Researcher: How does a nanobody cover a site that mixes greasy side chains, exposed backbone and charges of both signs? The target is an archaeal acetyltransferase.

Target: MRSDSRFKNKGHRTKGKIDIGCDVWVGADSTILGGVNVGHGAIIGADSVVTKDVEPYSIVAGNPAKHIKYRFSEKIRNQLLELKWWEWDEEKIERNKKFFSTDLREVDDVYSLIR

Starting nanobody: QVQLVESGGGVVQAGGSLRLSCAASGSVDDDDIMAWYRQAPGNVRRLVAAILLVISSKNYEDSVRGRFTISRDNAENTVSLQMNSLKPEDTAIYYCNVKSLGFPSGSAGQSWGQGTQVTVSS

Modeller: It needs nonpolar packing alongside suitable partners for the polar groups. Structures and binding effects here are computed estimates, unchecked by experiment. Numbering is sequential along each chain, and each trial is compared with the template, the best design so far.

Researcher: What does mutating serine 57 to alanine do in CDR2?

Modeller: Predicted affinity falls. The serine hydrogen-bonds to the backbone of target Ala46, which alanine only grazes. Losing the hydroxyl probably leaves that backbone without a partner.

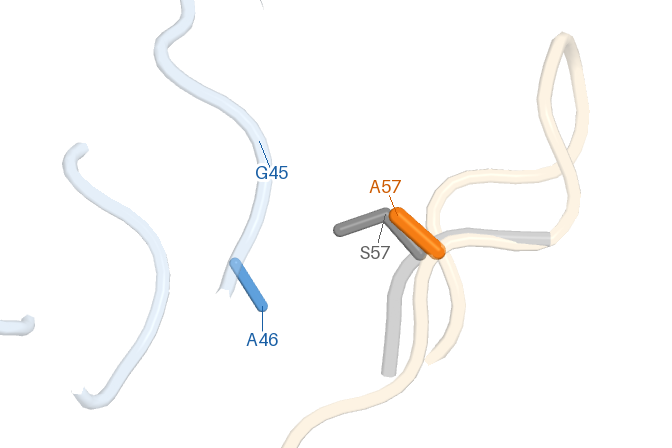
Serine 57 to alanine near target Gly45 and Ala46, with the old side chain gray, the new orange and target residues blue. Only one of the repeated predictions is pictured each time, with dashes for its possible hydrogen bonds; the discussion ignores those that don't recur across predictions.

Researcher: And isoleucine 55 to leucine in CDR2, with leucine 101 to arginine in CDR3?

Modeller: The pair lowers predicted affinity. Binder residue 55 shifts from target Ile68 to Ala61. The new arginine forms a salt bridge with target Asp23, but gives up packing on Ile43 and brings positive charge close to Arg71. Either mutation could be responsible.

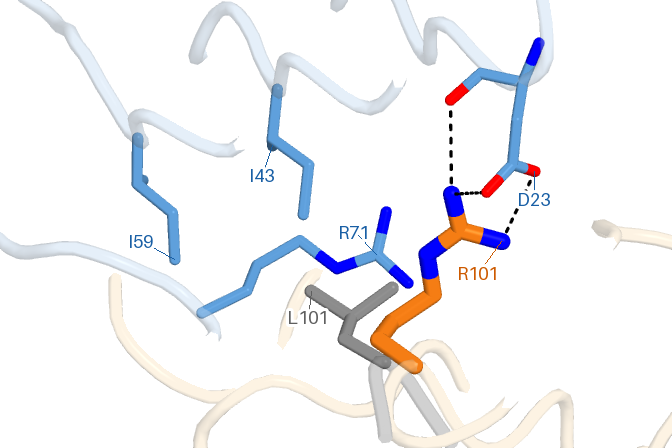
Leucine 101 to arginine near target Asp23, Ile43 and Arg71.

Researcher: What about serine 57 to arginine with phenylalanine 103 to arginine?

Modeller: Predicted affinity rises, and this becomes the template. Binder Arg57 lies against target Gly45, Ala46 and Ala61, hydrogen-bonding to the backbone of Ala46 and Asp47. In CDR3, Arg103 adds a bond to the backbone of target Ser101, while binder Asn59 loses its bond to target Ala28. Long hydrogen-bond donors may suit this exposed backbone, though the credit can't be divided.

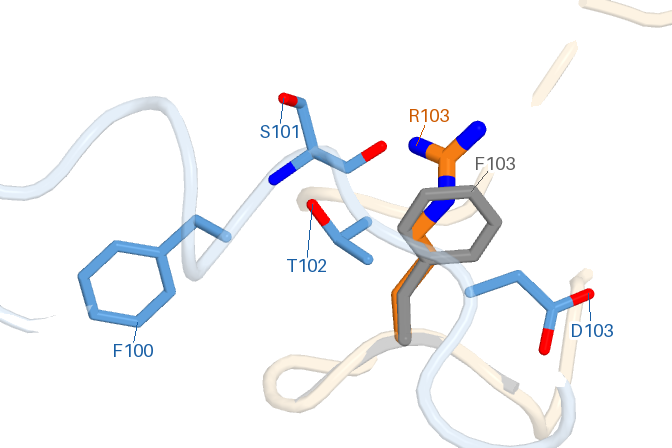
Phenylalanine 103 to arginine near target Ser101, Thr102 and Asp103.

Researcher: Suppose aspartate 32 goes to histidine in CDR1, and leucine 101 to arginine?

Modeller: Predicted affinity falls sharply, and the variant has no reliable placement on the target. The mutations remove an acid paired with target Arg105 and a leucine resting on target Ile43 and Arg71. What replaces those contacts is unknown.

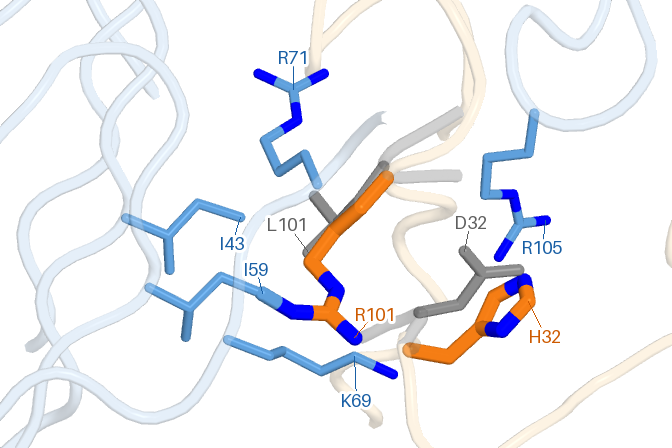
Leucine 101 to arginine and aspartate 32 to histidine near target Ile43, Arg71 and Arg105.

Researcher: How does glycine 106 to leucine fare in CDR3?

Modeller: It raises predicted affinity and is carried forward. The backbone hydrogen bond to target Asp23 survives, and the new side chain packs against Asp23 and Ile43, plausibly covering surface that glycine leaves bare. Binder Asn59 also regains its bond to target Ala28.

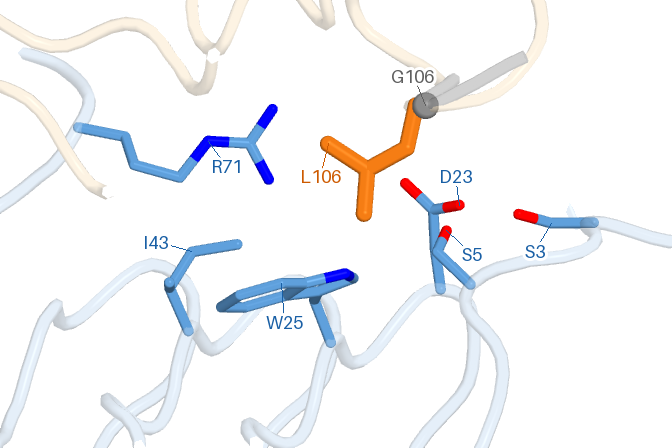
Glycine 106 to leucine near target Asp23, Trp25 and Ile43.

Researcher: And arginine 103 to lysine with serine 107 to asparagine?

Modeller: Predicted affinity holds about level, so the template stays. Lysine keeps the main-chain bond to target Arg71 and trades the bond to Ser101 for packing on Thr102 and Asp103. Neither residue at binder position 107 touches the target steadily.

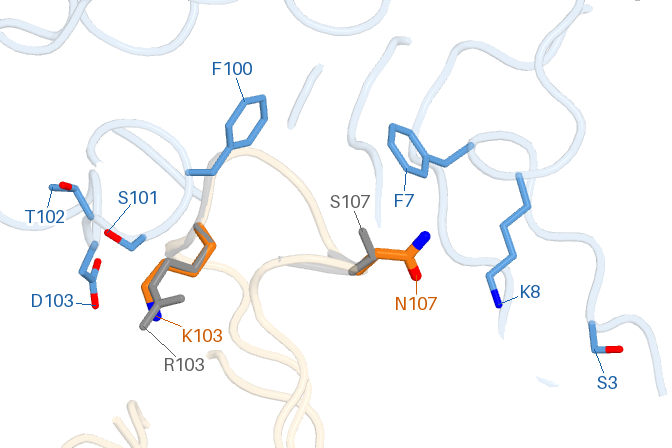
Arginine 103 to lysine and serine 107 to asparagine near target Ser101, Thr102 and Asp103.

Researcher: What follows from aspartate 31 to arginine with proline 104 to valine?

Modeller: A fall in predicted affinity. Binder Arg31 loses the aspartate's salt bridge to target Lys69 and sits near the like-charged Arg105. Valine keeps proline's contacts with target Phe99, Phe100 and Leu104 and adds Leu80 and Trp85. Charge repulsion or a looser CDR3 might outweigh that extra packing.

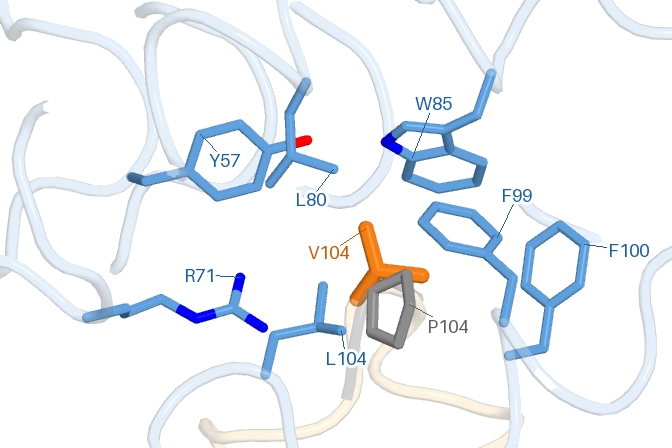
Proline 104 to valine near target Trp85, Phe99, Phe100 and Leu104.

Researcher: What happens with asparagine 59 to glycine in CDR2?

Modeller: Predicted affinity rises, giving a new template. Glycine surrenders the hydrogen bond to target Ala28 and most of the local packing. However, binder framework Arg65 gains a salt bridge to target Asp47, and binder Lys99 meets target Trp25. Removing the side chain may let the surfaces settle together differently.

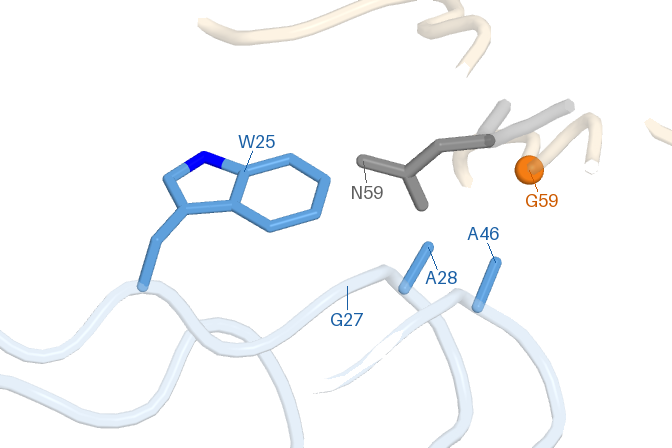
Asparagine 59 to glycine near target Gly27, Ala28 and Ala46.

Researcher: And leucine 106 to proline?

Modeller: Here predicted affinity falls. Proline has no backbone NH to donate, and the bond to target Asp23 disappears, along with leucine's packing on Asp23, Trp25 and Ile43. Its new contact with target Arg71 apparently can't compensate.

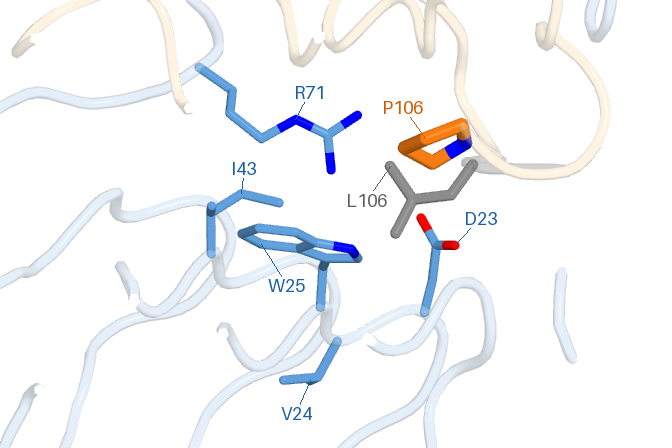
Leucine 106 to proline near target Asp23, Trp25, Ile43 and Arg71.

Researcher: How about lysine 99 to methionine with leucine 101 to tryptophan, both in CDR3?

Modeller: Predicted affinity falls steeply. Methionine still lies on target Trp25, while tryptophan keeps leucine's contacts and also reaches target Ile59, Lys69 and Arg105. The contacts don't account for the loss, and touching more residues need not mean fitting better.

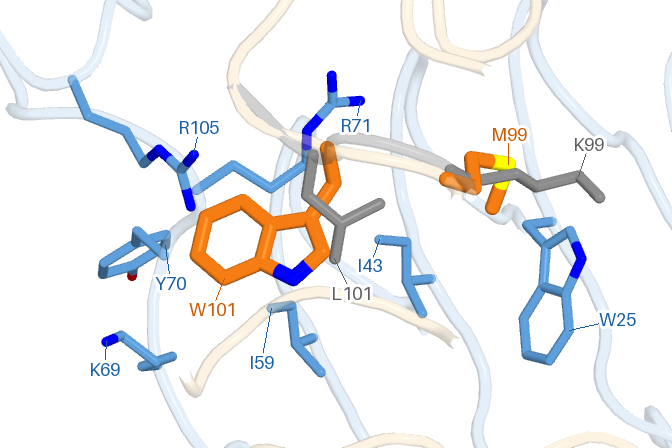
Leucine 101 to tryptophan and lysine 99 to methionine near target Trp25, Ile43 and Arg71.

Researcher: What if leucine 106 and serine 107 both become glycine?

Modeller: Predicted affinity goes down. Binder Gly106 keeps the backbone bond to target Asp23 but loses the side-chain packing, consistent with leucine's earlier gain. Binder Ser107 only brushes target Met1 and Arg2, though the paired glycines could also slacken the loop.

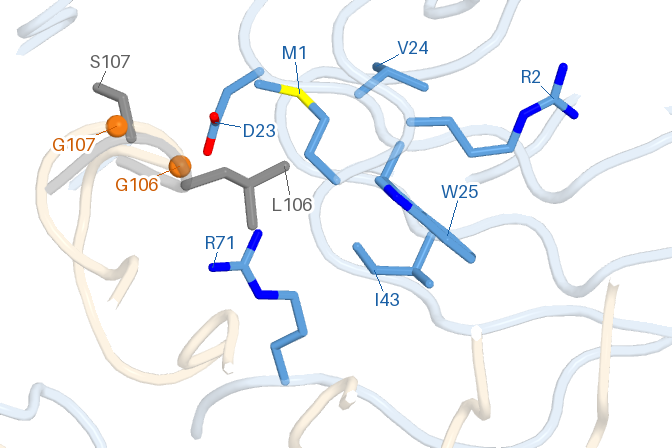
Leucine 106 and serine 107 to glycine near target Asp23, Trp25 and Ile43.

Researcher: And leucine 101 to phenylalanine alone?

Modeller: The fall in predicted affinity is large. Both residues pack on target Ile43 and Arg71 and make a main-chain bond to Arg71, so the contacts offer no explanation. I infer that this spot suits leucine's size and branching better than a flat ring.

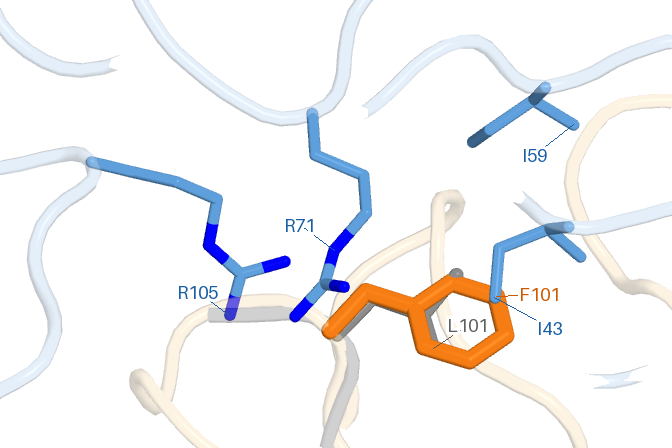
Leucine 101 to phenylalanine near target Ile43 and Arg71.

Researcher: What comes of lysine 99 to tyrosine with leucine 101 to aspartate?

Modeller: Predicted affinity falls a long way. Tyrosine retains the contact with target Trp25. Aspartate pairs with target Arg105 but leaves Ile43, and binder Ser100 loses its bond to Arg105. Stripping water from a carboxylate beside a nonpolar patch may cost more than the salt bridge returns.

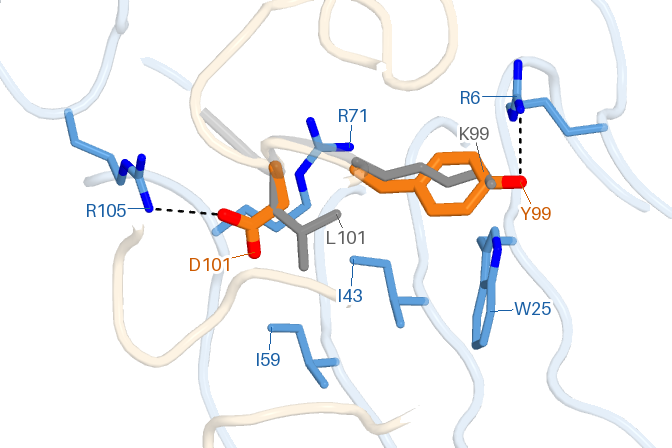
Leucine 101 to aspartate and lysine 99 to tyrosine near target Trp25, Ile43 and Arg105.

Researcher: And glycine 102 to asparagine in CDR3?

Modeller: Predicted affinity is essentially unchanged, and the template stands. The backbone bond to target Leu104 persists, and asparagine adds a hydrogen bond to target Asp103 and packing on Arg105. Binder Asp32 and Ser100 lose their links to that arginine, so gains and losses may cancel.

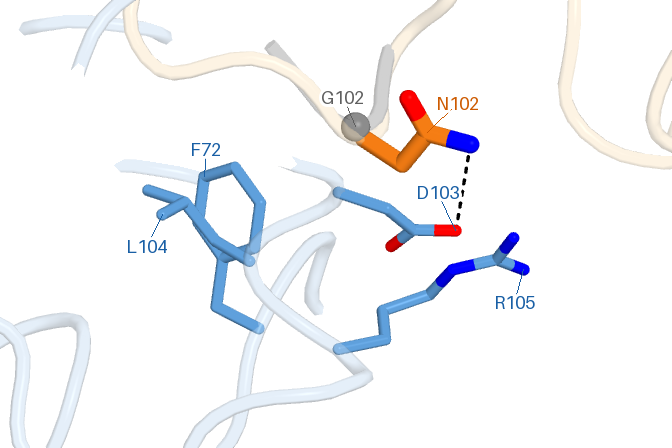
Glycine 102 to asparagine near target Asp103, Leu104 and Arg105.

Researcher: What about aspartate 29 to proline in CDR1, with leucine 101 to aspartate?

Modeller: Predicted affinity falls heavily. Proline still touches target Arg105 but can't form a salt bridge, although binder Asp31 and Asp101 now do. Asp101 again abandons target Ile43, and binder Leu106 loses target Trp25. The recurring pattern casts suspicion on the aspartate without isolating it.

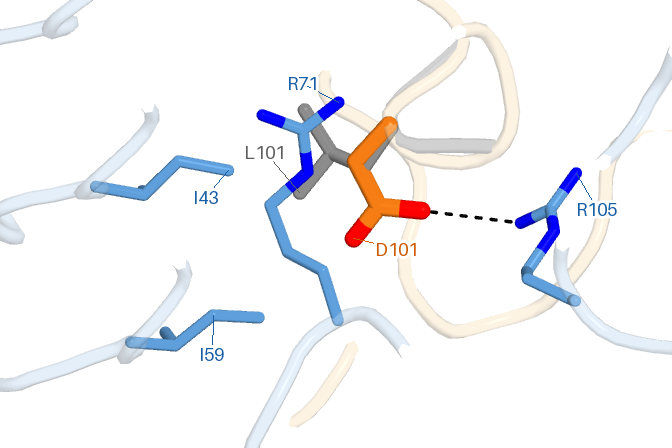
Leucine 101 to aspartate near target Ile43, Arg71 and Arg105.

Researcher: Suppose leucine 52 in CDR2 and leucine 101 both become lysine?

Modeller: Predicted affinity falls drastically, with no trustworthy bound arrangement. Both leucines pack on target Ile43 in the template. Putting positive charges against that hydrocarbon, near target Arg71, is plausibly unfavorable, but the new contacts can't be read.

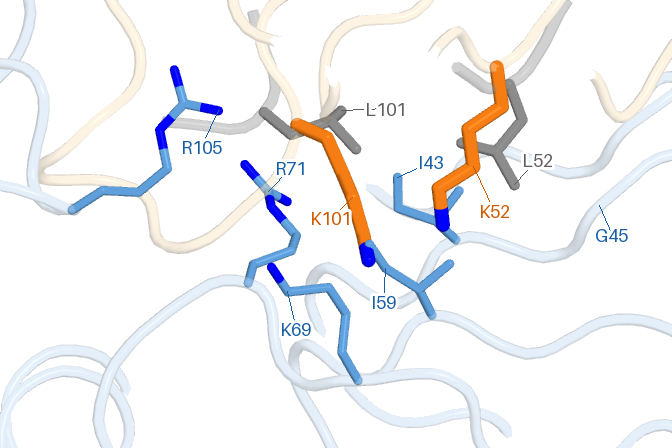
Leucines 52 and 101 to lysine, laid onto the template's pose near target Ile43 and Arg71.

Researcher: And leucine 52 to tryptophan with proline 104 to valine?

Modeller: Together they cause a large fall in predicted affinity. Tryptophan spreads from target Ile43 onto Trp25 and Gly45, while binder Arg57 loses its hold on target Gly45 and Ala46, suggesting crowding. Valine again adds target Leu80 and Trp85, and its share of the loss is unclear.

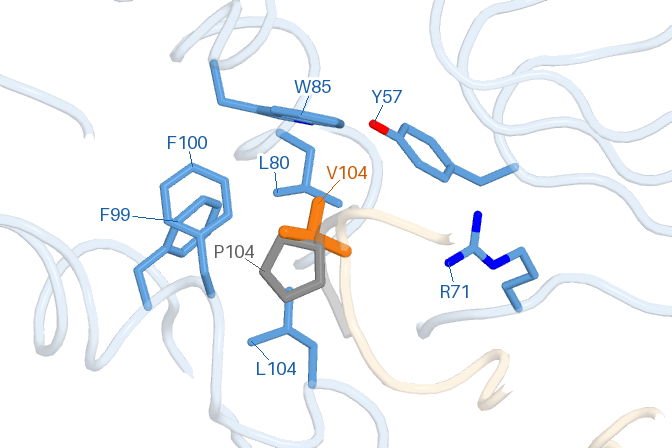
Proline 104 to valine near target Leu80, Trp85, Phe99 and Phe100.

Researcher: How do aspartate 31 to leucine and aspartate 32 to phenylalanine fare?

Modeller: Predicted affinity stays about the same, leaving the template in place. Their salt bridges to target Lys69 and Arg105 vanish. Leucine packs against both, while phenylalanine only skims Arg105. Those bridges may contribute little, or the packing may replace them.

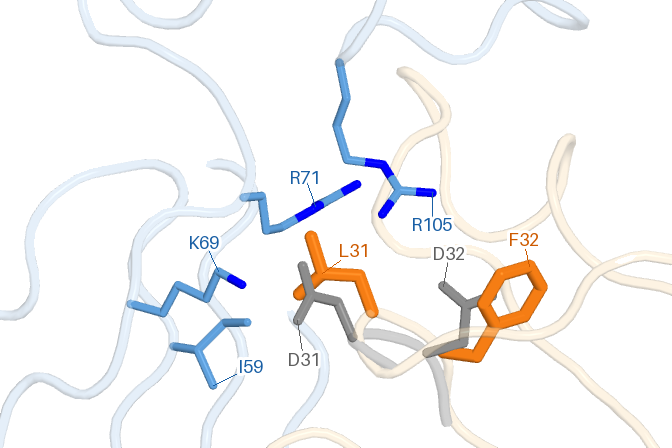
Aspartate 31 to leucine and aspartate 32 to phenylalanine near target Lys69 and Arg105.

Researcher: Which design comes out best overall?

Modeller: The one carrying Arg57, Gly59, Arg103 and Leu106, whose predicted affinity is far above the start's and whose interface is modelled with confidence.

Final nanobody: QVQLVESGGGVVQAGGSLRLSCAASGSVDDDDIMAWYRQAPGNVRRLVAAILLVISRKGYEDSVRGRFTISRDNAENTVSLQMNSLKPEDTAIYYCNVKSLGRPSLSAGQSWGQGTQVTVSS

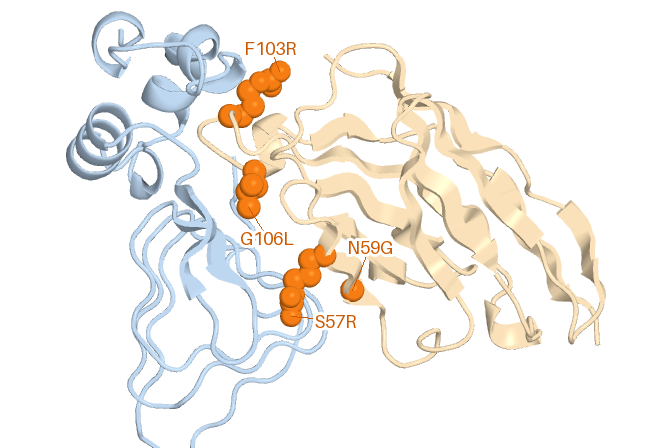
The whole final complex, with the target pale blue, the binder pale orange and side chains that differ from the start as orange spheres.

Researcher: So what does this target want from a binder?

Modeller: The predictions favor leucines at binder positions 52, 101 and 106 around target Ile43, with CDR3 backbone bonds to target Asp23, Arg71 and Leu104. They favor a hydrogen-bond donor at binder position 57, glycine at 59, arginine or lysine at 103, and keeping Pro104 against target Phe99 and Phe100. The binder's Asp31 and Asp32 appear replaceable together by nonpolar residues. Avoid rings or charges at binder position 101, where every variant loses predicted affinity, and proline or glycine at 106. Bulk or charge at 52 and positive charge at 31 also look risky, though that evidence comes only from paired mutations.